Mutations in an antibody Fv directed at PilZ

The target was the pilus assembly protein PilZ from Pseudomonadota.

Target sequence: MIDNKRRHPRLKHRAKIRMTVPASAVAVVVDMRDFSETGLFLLCANELIPPIGAVVEVQTTEFDDAPIQTAIVVRVEPDVGFGLEFAAR

Starting Fv, numbered sequentially along each chain: VH: QVQLVQSGAEVKKPGSSVKVSCKASGGSLSDSWVHWVRQAPGQGLEWMGEILVRYDVIDYNQRFKGRVTITADESTSTAYMELSSLRSEDTAVYYCARVPWRRSEIDSMIWGQGTLVTVSS VL: DIVMTQTPLSLSVTPGQPASISCRSSQSLVSFFVPEQLHWYLQKPGQSPQLLIYEVSNRASGVPDRFSGSGSGTDFTLKISRVEAEDVGVYYCMQSTYLPYTFGQGTKLEIK

Predicted starting complex, target first:
């Protein structure tokens, strides 16, 4: 009956995002294609795409000491990038 | 309906360790954060750390790093917090709290009943 | 560490009257990806804490609509439109935008 009020269209935003997979401790900077209240999509080469279910930490590079947000990989688009859903904190 | 049941009260001597357990019944901890929060008598709440159970992602409050170890066992749906090198200031009620990792489910947060740890000579 | 400062630390309220609790963070809780991670908990006498409000203004399941949260940045408020006897306890704000997560000192609410 009632639609999920948290369902929002993704907004396109061209920010540089630092991402880290906790197991590797290696951070890379990638482009964000879009994001919404619940998640974001990151553009990257296939070699950098983590598997679905992986935990990733993301941080905007737009300002110093930005908060780190834990996210889970929920979607992969080969040759394009991958989508994340933000975890609760 | 999920409930968190913590281990019983403990009396400890300074310098020893305590390990508090937090067992989920009626559900799983796998896709959840488990937080540990303590409260000294007559005092406020202090966050100690957290674990995202399935993924073994662990964060500690730097104030306790080196003395606190947080672990979980998915197969028994039990989380643990161990505090070493106990001092009298560590006398407190220790709580666990569980929240699903999806932000849309935050309102299903639940707390254990608390475990009193008394440190005295 | 982010310091969370609550005022007042103690409230004594006549039943049916409103109450307001302020929570101020030592730095902005705004983040790029998610709403400010500012939450309110109630600890009733002899009980574990319970979630009242999450992410500034969302009531947790089962929380009466007389409770509301508001604010942004560094300044946040919990309001109770008409205090009832069951509202007695200690109210804590808590931030989880930055590690380590930190609580306010608590505000004890009593009925006159």
């Amino acid at each position: 009956m009632i639609d999920n009020k948290r369902r929002h269209p993704r907004l396109k935003h061209r920010a540089k995002i630092r991402m880290t997979v906790p197991a590797s401790a290696v951070a890379v900077v990638v482009d964000m294609r879009d994001f919404s209240e619940t998640g974001l999509f990151l553009l990257c080469a296939n070699e950098l795409i983590p598997p679905i279910g992986a935990v990733v930490e993301v941080q905007t590079t737009e300002f110093d000491d930005a908060p780190i947000q834990t996210a889970i990989v929920v979607r992969v688009e080969p040759d394009v990038g991958f989508g994340l859903e933000f975890a609760a904190r | 309906q999920v409930q968190l049941v913590q281990s019983g009260a403990e009396v400890k001597k300074p310098g020893s360790s305590v390990k508090v357990s937090c067992k989920a019944s009626g559900g799983s901890l796998s896709d959840s954060w488990v937080h540990w929060v303590r409260q000294a008598p007559g005092q406020g709440l202090e966050w100690m750390g957290e674990i995202l159970v399935r993924y073994d992602v662990i964060d500690y409050n730097q104030r306790f790093k080196g003395r606190v170890t947080i672990t979980a066992d998915e197969s028994t749906s039990t989380a643990y917090m161990e505090l070493s090198s106990l001092r009298s200031e560590d006398t407190a009620v220790y709580y666990c709290a569980r929240v699903p990792w999806r932000r849309s489910e935050i309102d299903s947060m639940i707390w254990g009943q608390g475990t009193l740890v008394t440190v005295s000579s | 560490d982010i310091v969370m400062t609550q005022t007042p630390l103690s409230l004594s309220v006549t039943p049916g009257q409103p109450a307001s609790i302020s929570c101020r963070s030592s730095q902005s809780l705004v983040s790029f990806f998610v709403p400010e991670q500012l939450h309110w908990y109630l600890q009733k006498p002899g009980q574990s804490p319970q979630l009242l409000i999450y992410e500034v203004s969302n009531r947790a399941s089962g929380v009466p609509d007389r409770f509301s949260g508001s604010g942004s940045g560094t300044d946040f408020t919990l309001k109770i439109s008409r205090v009832e006897a069951e509202d007695v306890g200690v109210y804590y704000c808590m931030q989880s935008t930055y590690l380590p997560y930190t609580f306010g000192q608590g505000t004890k609410l009593e009925i006159k």

All structures and outcomes were computed predictions rather than laboratory measurements.

In the VL L99K variant, the predicted interaction with the target was greatly strengthened, and this design became the incumbent. The contacts did not readily explain the gain, since leucine and lysine at this CDR-L3 position both only grazed target Arg89. Elsewhere, VL Phe33 reached target Phe35 and VL Ser96 gained a backbone hydrogen bond to target Arg89, while VL Tyr101 lost its bond to that residue.

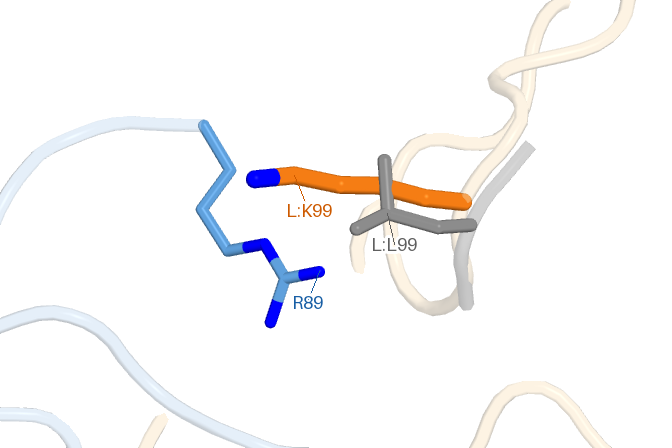
VL L99K beside target Arg89, with the old side chain gray, the new one orange and the target blue. In every panel, a dashed line is a polar contact in that particular model; only those that persist from model to model count as bonds in the text.

Predicted binding, given VL S96Q + T97M, dropped, and the incumbent was kept. In CDR-L3, Gln96 still bonded to the backbone of target Arg89 and Met97 still lay against target Pro67. However, the backbone at both mutated positions stopped bonding to Arg89, suggesting that the longer side chains fitted less well around the target's C-terminal end.

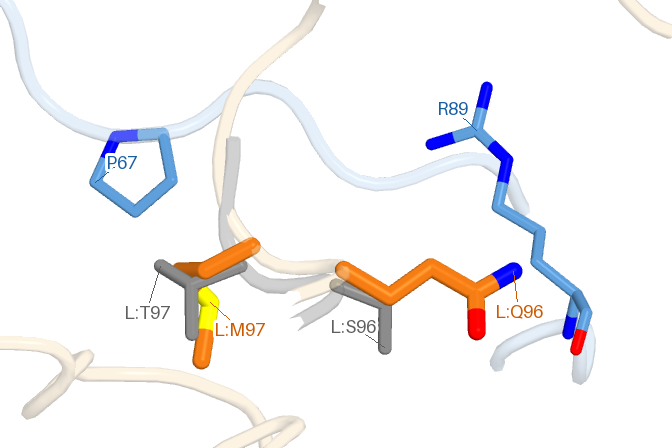
VL S96Q + T97M with target Pro67 and Arg89.

Relative to the incumbent, VH W33F + R103K made the predicted interaction weaker. Phe33 in CDR-H1 lay along target Ala87 to Arg89 but, having no indole NH, lost the hydrogen bond to the Ala88 backbone. Lys103 in CDR-H3 kept contact with target Ala88 while giving up Phe86, Ala87 and the bond to the Glu37 backbone. Either mutation could have been responsible.

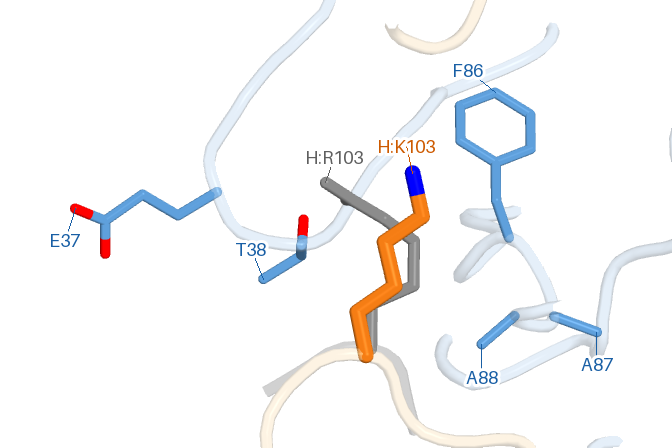
VH R103K with target Glu37, Phe86, Ala87 and Ala88.

In the VH R103H + VL F32K variant, the modelled interaction was weakened. VH His103 lost the bond to target Glu37 and only brushed the surface. In CDR-L1, Phe32 had covered target Thr60, Phe63, Ala66 and Pro67, whereas lysine kept Thr60 and formed a salt bridge with Glu62. The pose shifted, and the new charge pair apparently did not offset the losses.

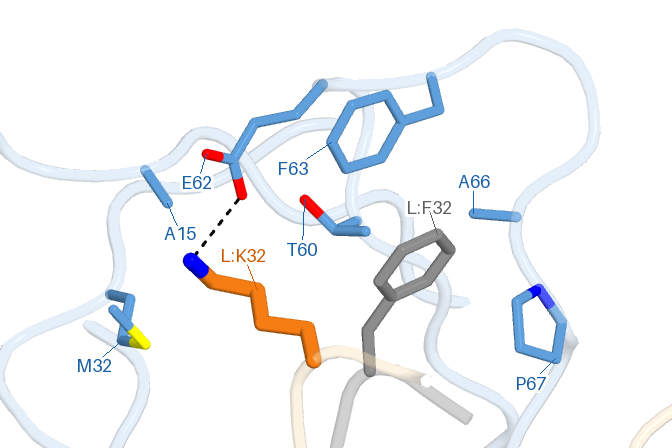
VL F32K with target Thr60, Glu62, Phe63, Ala66 and Pro67.

Computed binding, given VH W101S + R102K, dropped sharply. Ser101 preserved the backbone pairing of CDR-H3 with target Ala88 but lost the tryptophan's packing against Ile72, Glu85 and Ala87. VH Lys102, although still positive, did not maintain the arginine's salt bridge with target Glu85. Backbone pairing and charge alone therefore seemed insufficient here.

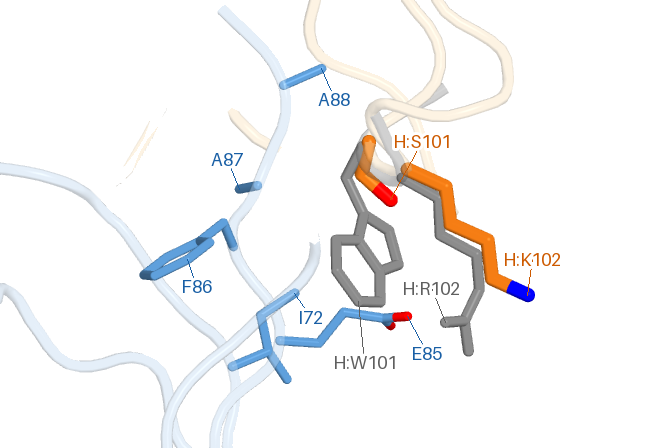
VH W101S + R102K with target Ile72, Glu85, Ala87 and Ala88.

Relative to the incumbent, VH L52Q + Y55R made the predicted interaction much weaker. In CDR-H2, Leu52 had lightly touched the hydrophobic target residues Val55 and Ile72, while the polar glutamine made no lasting contact. VH Arg55 bonded to the backbone of target Gly53 and kept Val55, but lost the tyrosine's contact with Ile72. VH Trp33 also lost its bond to target Ala88, so the disturbance appeared to spread beyond the loop.

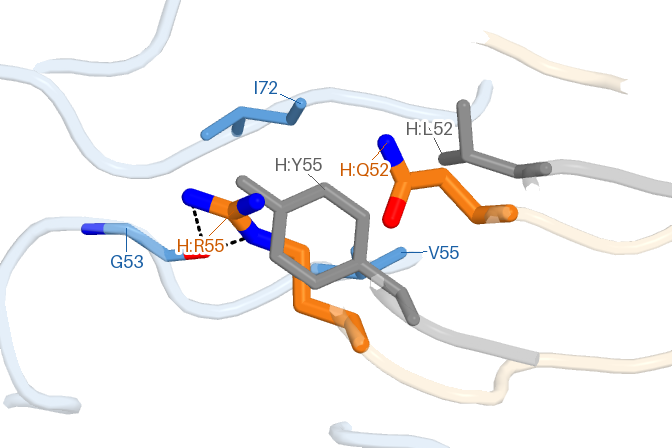
VH L52Q + Y55R with target Gly53, Val55 and Ile72.

In the VH R54K + VL F32L + VL Y101P variant, the computed interaction was greatly weakened. VH position 54 made no stable contact before or after, and VL Pro101 gave up only a marginal one. VL Leu32 retained just target Thr60 from the patch that phenylalanine had covered, and VL Ser96 and Thr97 lost backbone bonds to target Arg89. Removal of the Phe32 ring was a plausible cause, though it was not isolated.

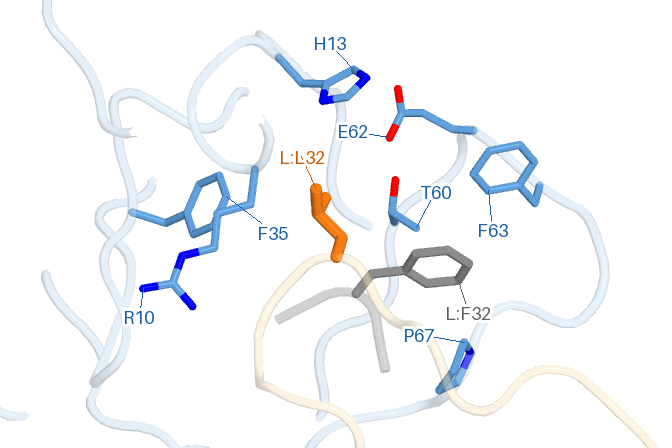
VL F32L with target Thr60, Phe63 and Pro67.

Predicted binding, given VH W33Y + VL Y98F + VL Y101F, fell. VH Tyr33 touched target Ala87 but lost the bond to the Ala88 backbone. VL Phe98 stayed on target Pro67 but, without a hydroxyl, no longer bonded to the Asp65 backbone. Closer packing of VL Phe101 against target Arg89 seemingly did not compensate.

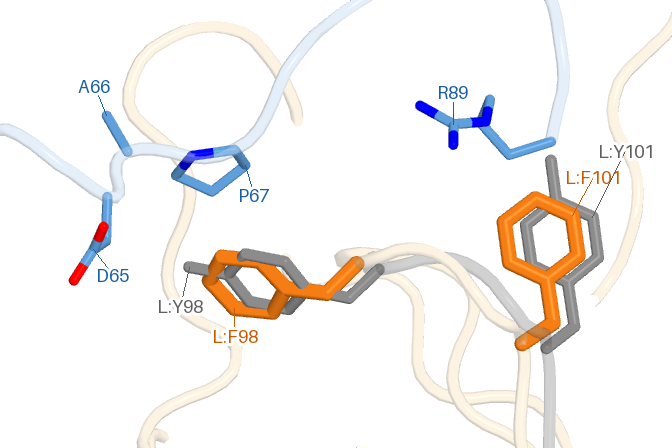
VL Y98F + Y101F with target Asp65, Pro67 and Arg89.

Relative to the incumbent, VH Y55R + VL F33Y made the predicted interaction stronger, and both mutations were carried forward. With VH Leu52 present, VH Arg55 bonded to the target Gly53 backbone while retaining both Val55 and Ile72. VL Tyr33 kept target Phe35, Leu40 and Phe86, left neighbours including Ile17 and Val58, and gained packing with Met32 and hydrogen bonds to His13 and Glu62. Each mutation thus added polar bonding alongside hydrophobic contact, and either could have helped.

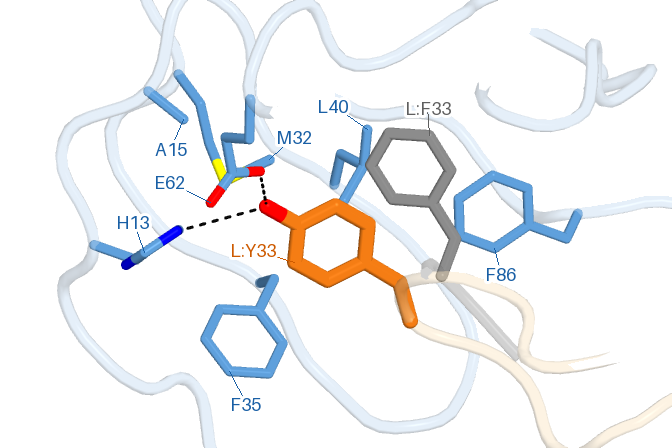
VL F33Y with target His13, Met32, Phe35, Leu40, Glu62 and Phe86.

In the VL Y33R variant, the modelled interaction was roughly preserved, and the incumbent kept its tyrosine. Arginine lost the bonds to target His13 and Glu62 but still rested against Phe35 and Phe86. This suggested that contact with these aromatic rings mattered more than the hydrogen bonds, although new packing elsewhere may have compensated.

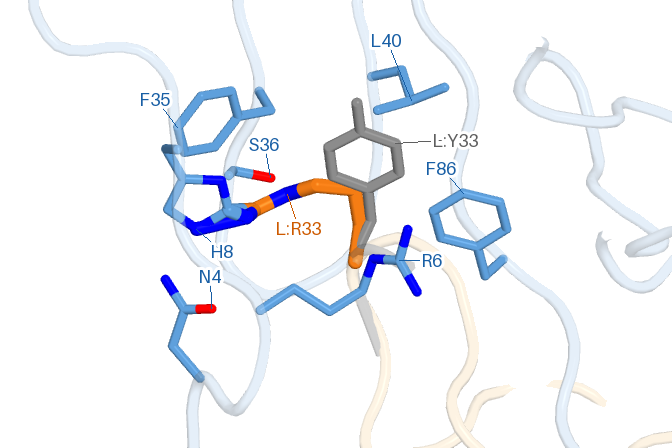
VL Y33R with target Phe35, Leu40 and Phe86.

Expected binding, given VH R103W + VL V34N + VL T97M, dropped steeply. In the incumbent, VH Arg103 bonded to target Glu37, VL Val34 lay against target Phe86, and VL Thr97 engaged target Pro67 and Arg89. The variant could not be placed reliably on the target, so no new contacts were available to explain the result.

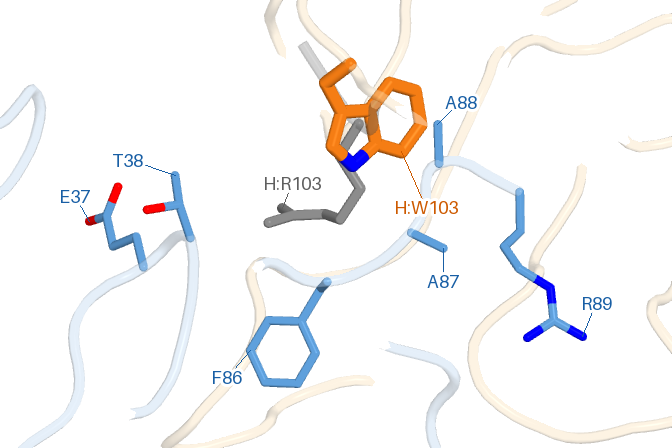
VH R103W with target Glu37 and Phe86 to Arg89.

Relative to the incumbent, VH W33V + VH R55Y + VL Y98N made the computed interaction weaker. The smaller VH Val33 and VL Asn98 scarcely reached target Ala88 and Pro67, respectively, while VH Tyr55 still covered target Val55 and Ile72. Hydrogen bonds to the target backbone at Ala88, Gly53 and Asp65 all disappeared, probably compounding the loss of aromatic packing.

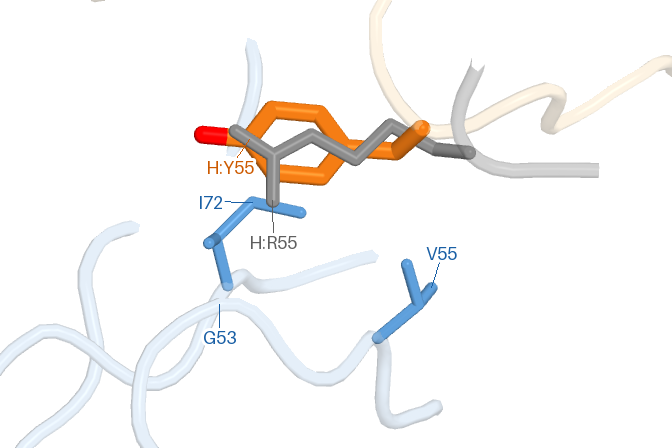
VH R55Y with target Gly53, Val55 and Ile72.

In the VH R55Y + VH E105R + VL S96A variant, the predicted interaction was weakened. VH Tyr55 kept a bond to target Gly53 this time, and VH position 105 had no persistent contact with either charge. VL Ala96 lost the serine's bond to the target Arg89 backbone, and VH Trp33 lost its packing on target Ala88. These modest changes did not identify a cause.

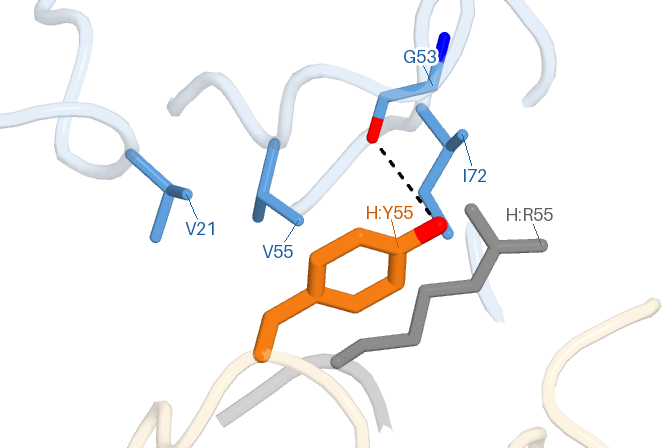
VH R55Y with target Val21, Gly53, Val55 and Ile72.

Modelled binding, given VH R55Y + VL Y98H, declined. VH Tyr55 remained against target Val55 and Ile72, and VL His98 against target Pro67, but the bonds to the Gly53 and Asp65 backbones were lost. Packing alone appeared less favourable at these sites, although several contacts elsewhere also lapsed.

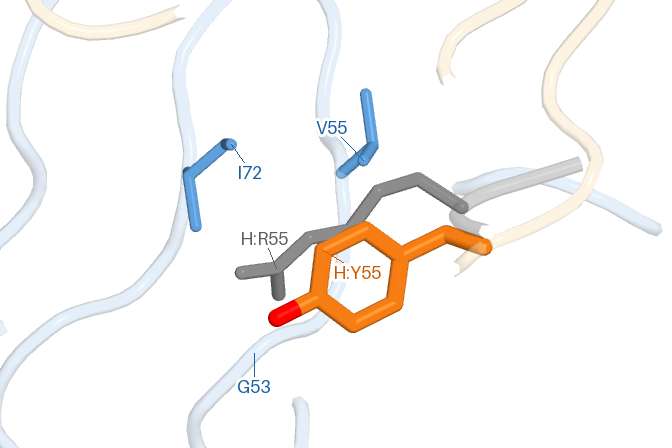
VH R55Y beside target Gly53, Val55 and Ile72.

Relative to the incumbent, VL S31D + S96A + Y101P made the predicted interaction stronger, and all three mutations were retained. In CDR-L1, Ser31 had only skimmed target Pro67, whereas aspartate packed against it, hydrogen-bonded to Gln69 and formed a salt bridge with Arg89. VL Ala96 still touched target Arg89 without bonding to it, and VL Pro101 made no stable contact. Asp31 was the likeliest source of the gain, since the other mutations had also appeared in weaker designs, but it was not tested alone.

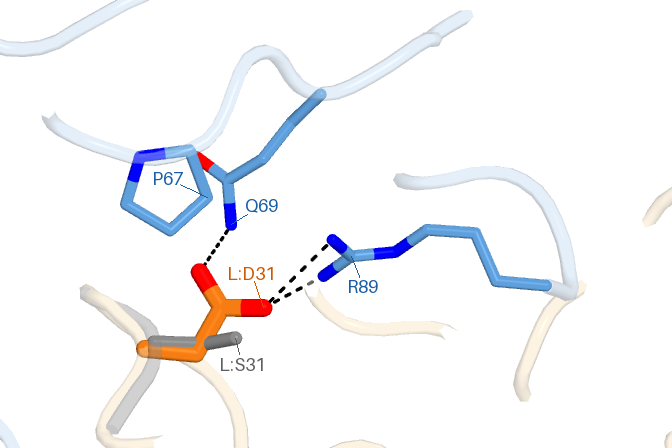
VL S31D with target Pro67, Gln69 and Arg89.

This design was the best overall and carried VH Y55R together with VL S31D + F33Y + S96A + L99K + Y101P. It was predicted to bind far better than the starting Fv, and its interface was modelled with confidence.

Final Fv: VH: QVQLVQSGAEVKKPGSSVKVSCKASGGSLSDSWVHWVRQAPGQGLEWMGEILVRRDVIDYNQRFKGRVTITADESTSTAYMELSSLRSEDTAVYYCARVPWRRSEIDSMIWGQGTLVTVSS VL: DIVMTQTPLSLSVTPGQPASISCRSSQSLVDFYVPEQLHWYLQKPGQSPQLLIYEVSNRASGVPDRFSGSGSGTDFTLKISRVEAEDVGVYYCMQATYKPPTFGQGTKLEIK

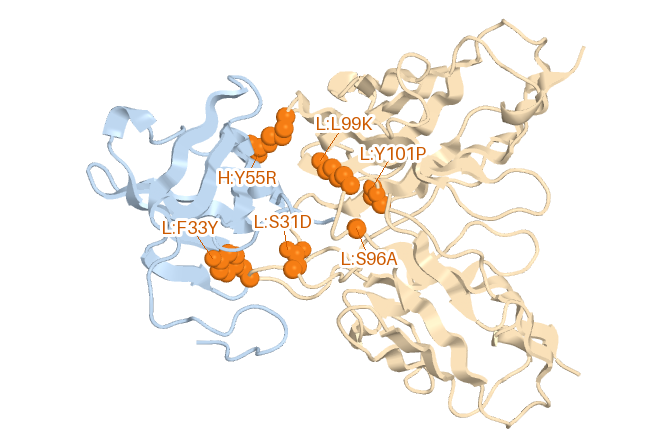
The final complex, with the target pale blue, the binder pale orange and side chains that differ from the start shown as orange spheres.

Overall, the predictions favoured a binder that enclosed the target's C-terminal stretch, Glu85 to Arg89, and combined hydrophobic packing with hydrogen bonds to the target backbone. In VH, this meant Trp33 bonding to target Ala88, Trp101 covering target Ile72 and Ala87, Arg102 pairing with target Glu85, and Arg103 reaching target Glu37. VH Arg55, accompanied by Leu52, suited the target patch at Gly53, Val55 and Ile72.

In VL, the predictions favoured an acidic residue at 31 near target Arg89, phenylalanine at 32 against target Phe63 and Pro67, and tyrosine at 98 bonding to target Asp65. VL position 33 accepted either tyrosine or arginine against target Phe35 and Phe86, and lysine at VL 99 was strongly favoured for reasons that remained unclear. Most mutations were tested in groups, so the individual assignments were largely inferences. With that caveat, the predictions argued against shrinking the well-packed aromatic residues, removing their hydrogen-bond donors, or replacing the CDR-H3 arginines, even with lysine.